The target is a TonB family protein from Methylobacterium.

Target sequence: MRAWLSDLVTRIDAADRAQRGSGTARGGGTVLVHVQIGPDGAVQSAEIEQSSGSPKLDQRALRALQGISPTSAPPPALLSGDGIVDLSIPVELGH

Starting antibody Fv, numbered sequentially along each chain: VH: EVQLLESGGDLIQPGGSLRLSCAASGVTLSNYGMSWVRQAPGKGLEWVSIILKSGSKSYADSVKGRFTISRDNSKNTLYLQMHSLRAEDTAVYYCARFPPRDDEDVWGKGTTVTVSS VL: DIVMTQSPSFLSASVGDRVTITCRASQGVILGIAWYQQKPGKAPKLLIQAGDKLNSGVPSRFSGSGSGTEFTLTISSLQPEDFATYYCQQGFIRPWTFGQGTKVEIK

This is the structural model for those sequences.
């Protein structure tokens, strides 16, 4: 479980970095995102659960989630009755 | 200053219906996930429902099919339409920006719903 | 659903005491939990988020620790204003759930 979640967070950060390129970002913040991941590890949906207060940061978080490659198969303990992982993830952006 | 003010709580018989309102000032509700959280007398807190920025809605199983969350962006107001009320729905109902994001914690004062025969 | 179980349910303490409240999740909450304080007739107030992150304006005598399924709220030196009920809360998997509460009373 922990390793799978850590991999997911790493993939989100990598996707955000790749979309920004190199360099220091200003006006960072945290966006709470509702993410649904299928049994194949693919992101099926992402939507803002709590806005950062900035539409640009919110969109950046959503783009990062849309840009990740599928994870490994999720741990069975995270699957709902529908076979979907349904998470609320704080995405920290900036630096 | 951000303020949330709930209203519409009442005494009602089982099977009845109520509509709760949450008027907001100092914050644009449509920018955030907004929740109803309730607390039965002498009991703990229970999340009831959320409406997201996108308009997507979610409900606790205990209220699914009976309660409907909504908002009116022109009035900056959140609603909870309750039908088929039961004694176990008796609680103080809070409007909140919940779940929390970092240092942002905004709750209303609550409105009391009592379901009694 | 993730069941959050607090221990103890009641705690009798004196001003100046070190108070420890434990919260156990029925499954892992790797992203941490929140702690709330609630006084009678008032809405809950967020103290700690992400397991150990103090909310703005919360006194430094409050601290959170733990990971996985075991979490602790500590008040290093209890003050008169700290007599309240404390709730842990997970925001990781829907439905979001609270512990049953720990009431901290004056001894």
């Amino acid at each position: 479980m922990r390793a799978w979640l850590s991999d997911l967070v790493t993939r989100i950060d990598a996707a955000d970095r790749a979309q920004r390129g190199s360099g220091t970002a200003r006006g960072g913040g945290t966006v709470l995102v509702h993410v649904q991941i299928g049994p194949d590890g693919a992101v099926q949906s992402a939507e803002i659960e709590q806005s950062s207060g900035s539409p640009k940061l919110d969109q950046r978080a959503l783009r990062a989630l849309q840009g990740i490659s599928p994870t490994s198969a999720p741990p069975p303990a995270l699957l709902s009755g529908d076979g979907i992982v349904d998470l609320s993830i704080p995405v920290e952006l900036g630096h | 200053e951000v303020q949330l003010l709930e209203s519409g709580g009442d005494l009602i018989q089982p099977g009845g219906s109520l509509r709760l309102s949450c008027a907001a000032s100092g914050v644009t509700l449509s920018n955030y996930g907004m929740s109803w959280v309730r607390q039965a007398p002498g009991k703990g807190l229970e999340w009831v429902s959320i409406i997201l920025k996108s308009g997507s809605k979610s409900y606790a199983d205990s209220v699914k099919g009976r309660f409907t969350i909504s908002r009116d962006n022109s009035k900056n107001t959140l609603y909870l339409q309750m039908h088929s009320l039961r004694a176990e729905d008796t609680a103080v109902y809070y409007c909140a920006r919940f779940p929390p994001r970092d240092d942002e914690d905004v709750w209303g004062k609550g409105t009391t719903v009592t379901v009694s025969s | 659903d993730i069941v959050m179980t607090q221990s103890p349910s009641f705690l009798s303490a004196s001003v100046g005491d070190r108070v420890t409240i434990t919260c156990r999740a029925s499954q892992g909450v790797i992203l941490g939990i929140a702690w709330y304080q609630q006084k009678p007739g008032k809405a809950p107030k967020l103290l700690i988020q992400a397991g150990d992150k103090l909310n703005s304006g919360v006194p430094s005598r409050f601290s959170g620790s733990g990971s996985g399924t075991e979490f602790t709220l500590t008040i290093s030196s209890l003050q008169p204003e700290d007599f309240a009920t404390y709730y842990c809360q997970q925001g990781f998997i829907r439905p979001w759930t609270f512990g049953q509460g720990t009431k901290v009373e004056i001894k």

All structures and changes in binding described here are computational predictions, not experimental observations.

The starting antibody is the first template, meaning the best design so far. Replacing light Arg94 with Tyr in CDR-L3 is predicted to impair binding severely. The arginine lies against target His34 and forms a salt bridge with target Glu49, whereas the tyrosine design has no reliably modelled pose. A neutral ring cannot supply that charge pairing, which may explain the loss.

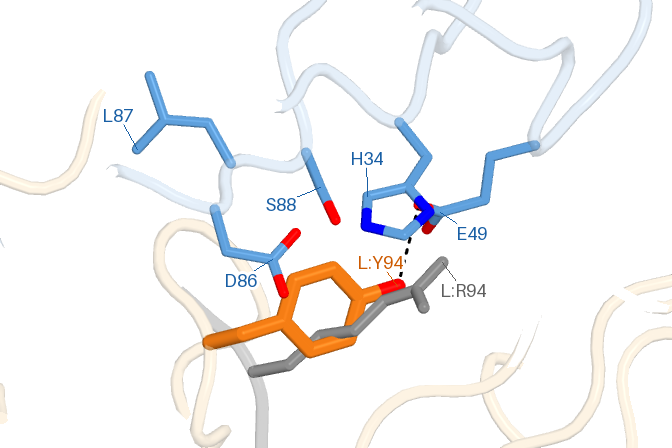
Light Arg94 (gray) to Tyr (orange), with target residues including His34, Glu49 and Asp86 in blue. These views use one predicted model apiece and draw its polar contacts as dashes; the text counts only contacts that most of the models share.

The next design combines heavy Arg97 to Tyr with light Arg94 to Glu, and predicted binding is again much weaker. Heavy Arg97 only grazes target Gln50, while a glutamate at light 94 would put a negative charge beside target Glu49. Repulsion is plausible, but the pose is uncertain and the replacements cannot be judged separately.

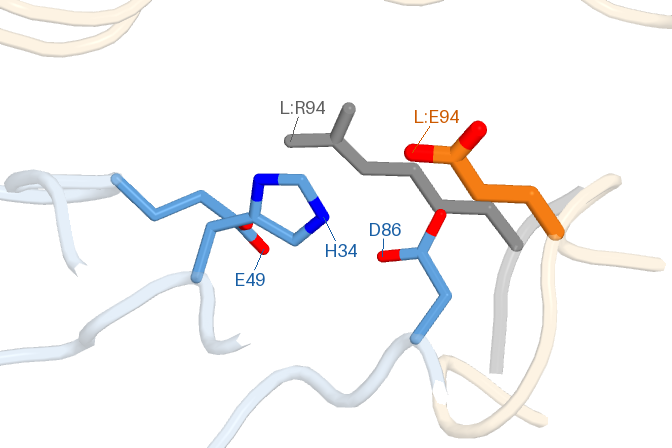
Light Arg94 to Glu, overlaid on the template pose, with target His34, Glu49 and Asp86.

Light Gly32 to Met, in CDR-L1, is predicted to improve binding. Glycine makes no stable contact, whereas the flexible, nonpolar methionine reaches Leu32 on a target strand. The pose also shifts: heavy Tyr32 and Gly33 lose contacts along target residues 49 to 51, heavy Lys64 forms a salt bridge with target Asp82, and heavy Arg101 meets target Leu32 and pairs with Glu49. The benefit may come from this rearrangement as much as from the methionine contact. This design becomes the template.

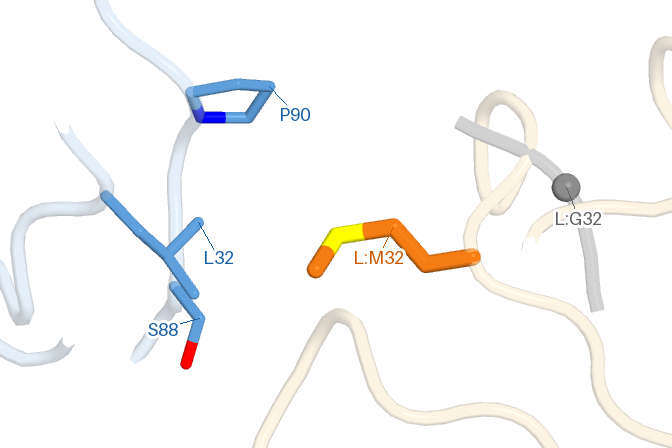
Light Gly32 to Met, with the earlier binder overlaid on the new pose, beside target Leu32, Ser88 and Pro90.

Heavy Ser56 to Phe, together with light Ile30 to Leu, is predicted to impair binding. In CDR-H2, the serine's hydrogen bond to target Glu47 gives way to ring contacts with target His34 and Gln36. Light residue 30 keeps its contact with target Pro90, but heavy Arg101 loses its links to target Leu32, Glu49 and Gln50. The added packing apparently does not make up for these losses.

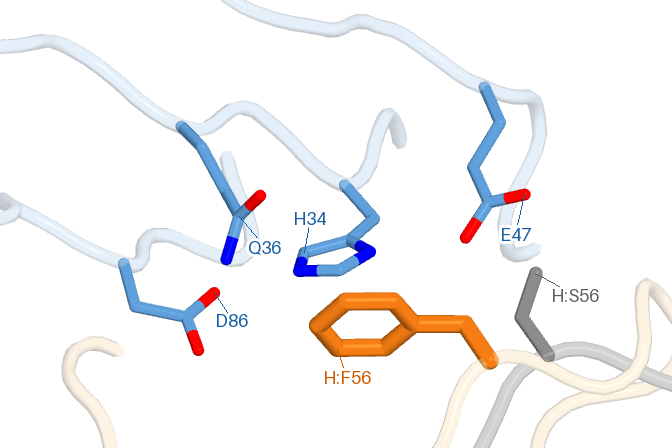
Heavy Ser56 to Phe, with target His34, Gln36, Glu47 and Asp86.

Weaker binding is also predicted for heavy Ser56 to Leu with light Gln27 to Val. Leucine rests against target His34 and Glu47 but cannot hydrogen-bond to the carboxylate. In CDR-L1, the shorter valine still touches target Met1 but no longer reaches Ala77. Either replacement could be responsible, although loss of the serine hydroxyl is shared with the preceding design.

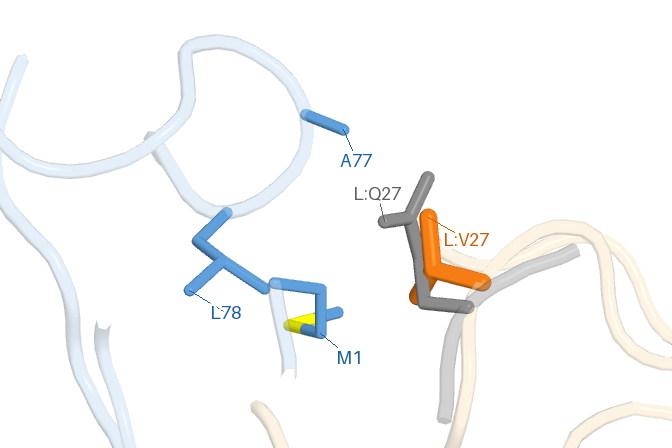
Light Gln27 to Val, with target Met1, Ala77 and Leu78.

Heavy Asp102 to Asn with light Ile93 to Tyr is predicted to improve binding. The CDR-H3 aspartate only brushes target Gln50, and asparagine makes no lasting contact. In CDR-L3, isoleucine touches target Leu78, while the larger tyrosine covers Leu78, Val85 and Leu87. Light Gln27 also gains contact with target Leu78. Better coverage of this hydrophobic patch is a likely explanation, though removing the aspartate's charge may contribute. Both replacements enter the template.

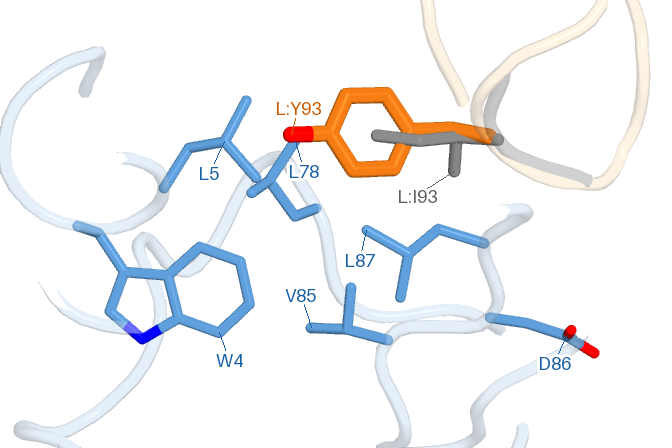
Light Ile93 to Tyr, with target residues including Leu78, Val85 and Leu87.

For heavy Ser58 to His, in CDR-H2, the model predicts a large loss of binding. Serine makes only marginal contact with target His34, and histidine adds a hydrogen bond to target Glu47. However, the pose shifts, breaking the salt bridges from heavy Lys64 to target Asp82 and from heavy Arg101 to target Glu49. The template's pose may leave little room for a larger side chain here.

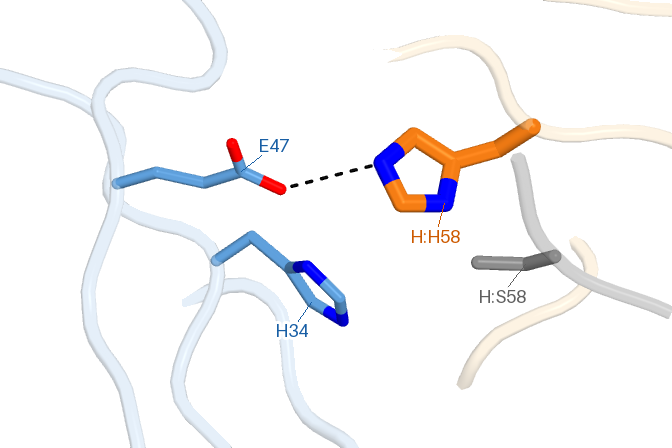
Heavy Ser58 to His, with target His34 and Glu47.

Heavy Leu52 to Ile is predicted to impair binding sharply. At this CDR-H2 position, isoleucine makes fuller contact with target Glu47 and Glu49 than leucine does. Heavy Arg101, though, loses its salt bridge with target Glu49 and its hydrogen bonds to Gln50 and Ser88. Branching closer to the backbone may disturb this network, even though size and hydrophobicity hardly change.

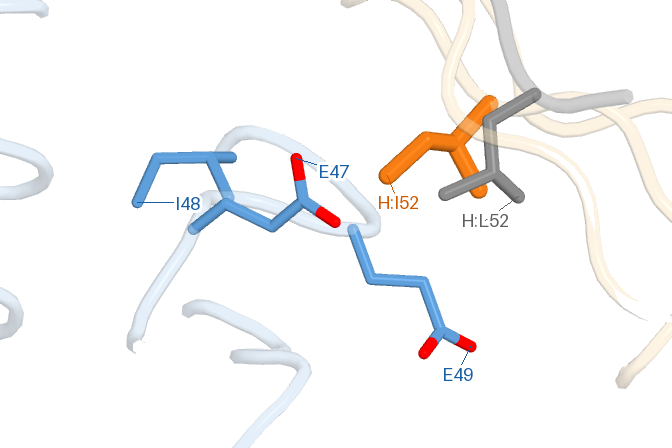
Heavy Leu52 to Ile, with target Glu47, Ile48 and Glu49.

Combining heavy Ser56 to Phe with light Arg94 to Ser gives far weaker predicted binding. The complex cannot be modelled with confidence. In the template, heavy Ser56 hydrogen-bonds to target Glu47, and light Arg94 bonds to target His34 and forms salt bridges with both Glu49 and Asp86. Neither new side chain can reproduce these interactions, and their separate effects are unresolved.

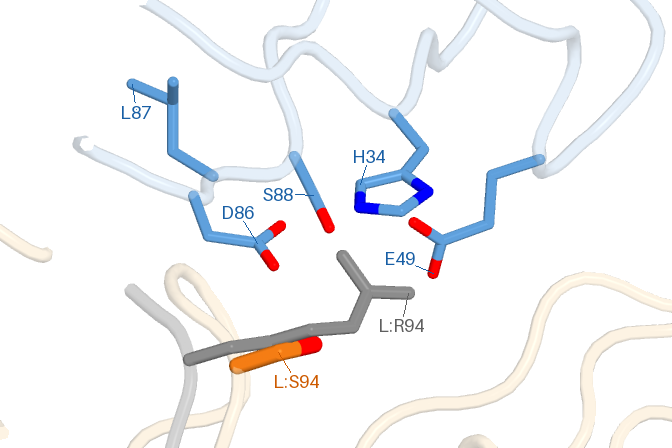
Light Arg94 to Ser, overlaid on the template pose, with target residues including His34, Glu49 and Asp86.

Light Ile30 to Leu with light Trp96 to Phe is predicted to improve binding. Leucine keeps the contact with target Pro90 and adds helical Leu5. In CDR-L3, tryptophan only skims target Ser88, and phenylalanine has no steady contact. Heavy Leu52 settles against target His34 and Glu49, while light Arg94 loses its hydrogen bond to His34. The smaller ring may let neighboring residues fit better. Leu30 also appeared in an earlier design with weaker predicted binding, so the credit stays with the pair, and both join the template.

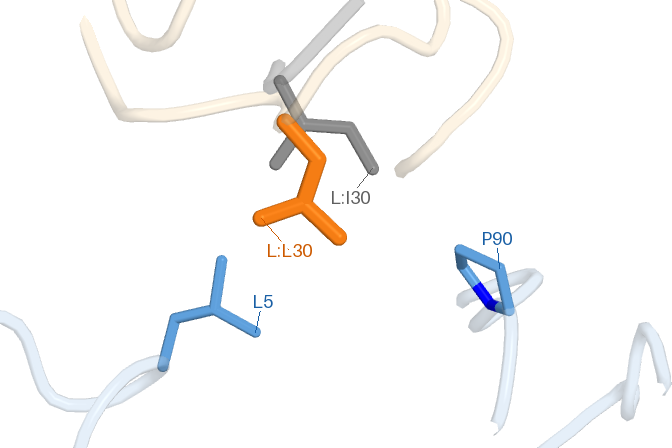
Light Ile30 to Leu, with target Leu5 and Pro90.

Replacing heavy Pro100 with Gly, in CDR-H3, is predicted to impair binding. Proline has no persistent target contact, and glycine gains a backbone hydrogen bond to target Gln50. The adjacent heavy Arg101 nevertheless loses target Leu32, Glu49 and Ser88. The rigid proline probably helps hold the loop in a shape that positions the arginine.

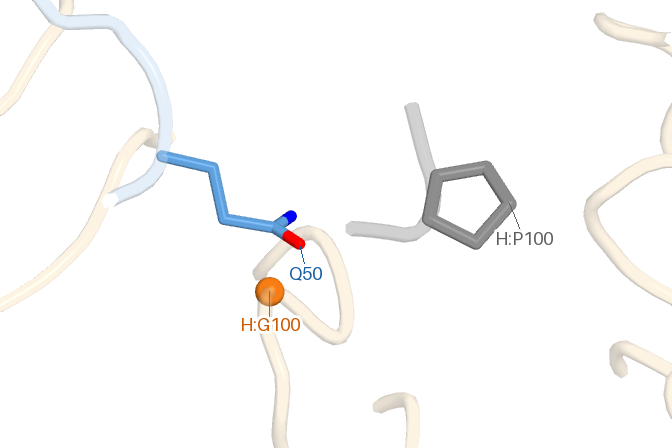
Heavy Pro100 to Gly, with the earlier binder overlaid on the new pose, beside target Gln50.

Predicted binding falls with heavy Lys57 to Thr and heavy Pro99 to Gln. Position 57, in CDR-H2, has no stable target contact before or after, and the glutamine in CDR-H3 only just reaches target Gln50, where proline made no steady contact. The losses lie elsewhere: heavy Arg101 gives up its salt bridge with target Glu49, and heavy Asp61 and Lys64 lose contacts with the target loop at Gly81 and Asp82. The effect therefore appears indirect.

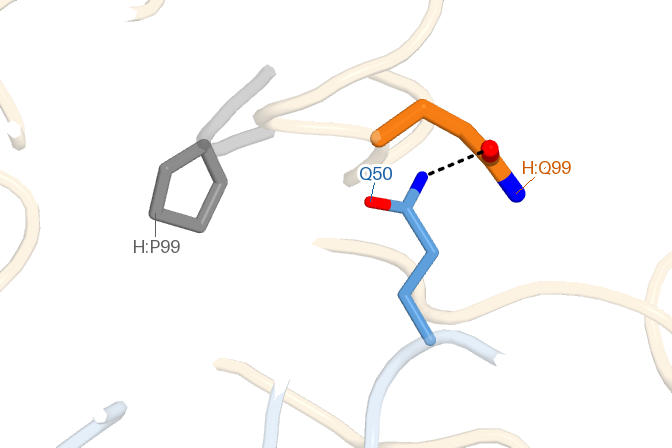
Heavy Pro99 to Gln, with the earlier binder overlaid on the new pose, beside target Gln50.

Heavy Arg101 to Leu with light Arg94 to Lys is predicted to impair binding greatly, and no dependable pose emerges. In the template, both arginines pair with target Glu49 and hydrogen-bond to Ser88. Leucine removes the charge, while lysine keeps it but lacks the broad guanidinium group that can bond to several partners at once. This design cannot show whether lysine alone would be tolerated.

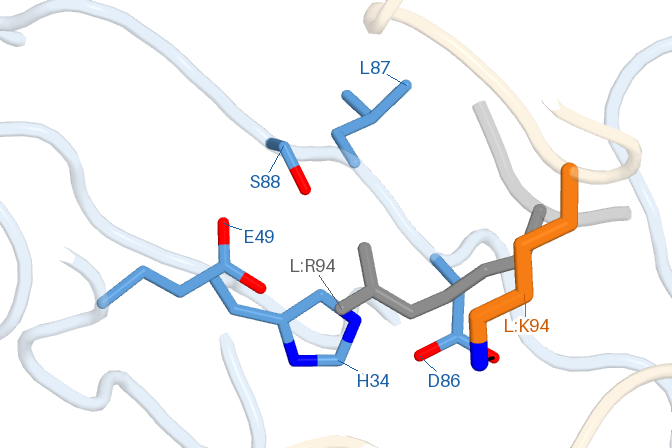
Light Arg94 to Lys, with target residues including Glu49, Asp86 and Ser88.

Heavy Ser58 to Leu with heavy Arg101 to His leads to a large predicted drop in binding. Leucine leans on target His34, which serine scarcely reaches. Histidine contacts target Thr30, Val31, Leu32 and Gln50 but lacks the arginine's bonds to Glu49 and Ser88. The pose shifts, and heavy Asp61 and Lys64 release target Gly81 and Asp82. Both the lost charge and the added bulk at heavy 58 may contribute.

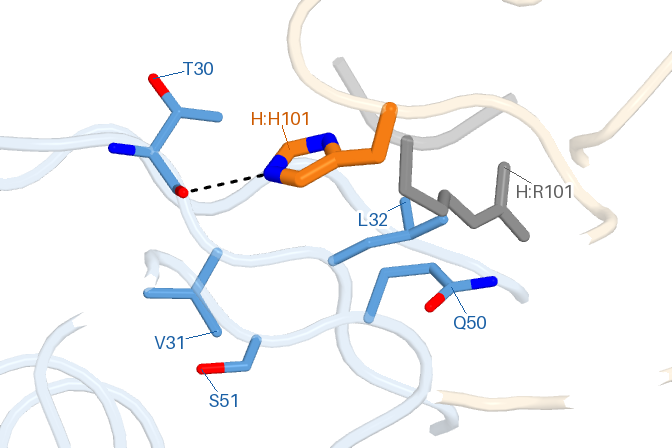
Heavy Arg101 to His, with the earlier binder overlaid on the new pose, beside target residues including Thr30, Leu32 and Gln50.

On its own, heavy Pro99 to Gln is predicted to impair binding. The glutamine gains a backbone hydrogen bond to target Gln50 that proline lacks, but heavy Arg101 leaves target Leu32 and Glu49 for new contacts with Gln50 and Ser51. This replacement could thus account for the earlier result with heavy Thr57, and it suggests that Pro99 also helps orient the arginine.

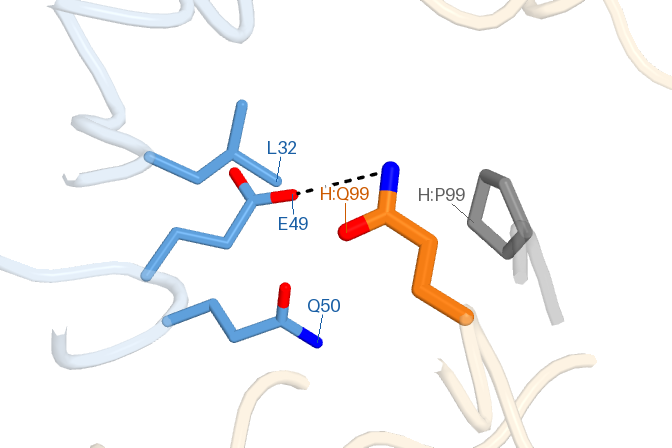
Heavy Pro99 to Gln, with the earlier binder overlaid on the new pose, beside target Leu32, Glu49 and Gln50.

The best design is the template carrying light Ile30 to Leu, Gly32 to Met, Ile93 to Tyr and Trp96 to Phe, together with heavy Asp102 to Asn. It is predicted to bind far better than the starting antibody, with a confidently modelled interface.

Final sequence: VH: EVQLLESGGDLIQPGGSLRLSCAASGVTLSNYGMSWVRQAPGKGLEWVSIILKSGSKSYADSVKGRFTISRDNSKNTLYLQMHSLRAEDTAVYYCARFPPRNDEDVWGKGTTVTVSS VL: DIVMTQSPSFLSASVGDRVTITCRASQGVLLMIAWYQQKPGKAPKLLIQAGDKLNSGVPSRFSGSGSGTEFTLTISSLQPEDFATYYCQQGFYRPFTFGQGTKVEIK

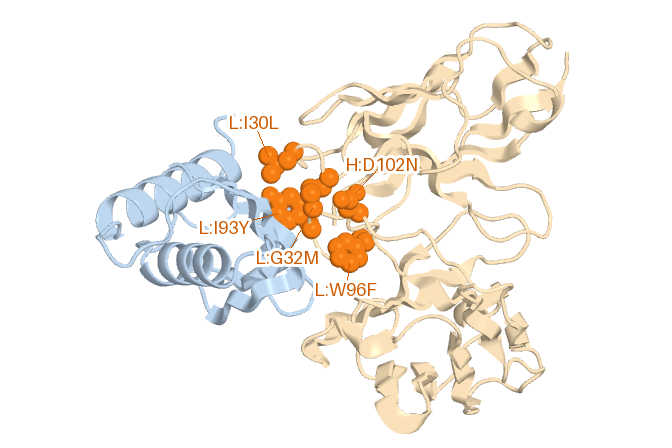
The final complex, with the target in pale blue, the binder in pale orange and the side chains that differ from the start as orange spheres.

Against this target, the predictions favor a polar center flanked by hydrophobic contacts. Arginines at light 94 and heavy 101 engage target Glu49 and Ser88, and light Arg94 also pairs with target Asp86. Nonpolar or aromatic side chains suit light 30, 32, 92 and 93, where Leu, Met, Phe and Tyr together cover target Leu5, Leu78, Val85, Leu87, Ile89 and Pro90. Serines at heavy 54 and 56 offer hydroxyls to target Glu47, heavy Leu52 lies against target His34 and Glu49, and framework residues heavy Asp61 and Lys64 hold the target loop at Gly81 and Asp82.

The predictions disfavor designs that replace either central arginine, enlarge heavy 56 or 58, put isoleucine at heavy 52, or remove the proline at heavy 99 or 100. A new local contact is generally a poor trade when it costs heavy Arg101 its salt bridge with target Glu49.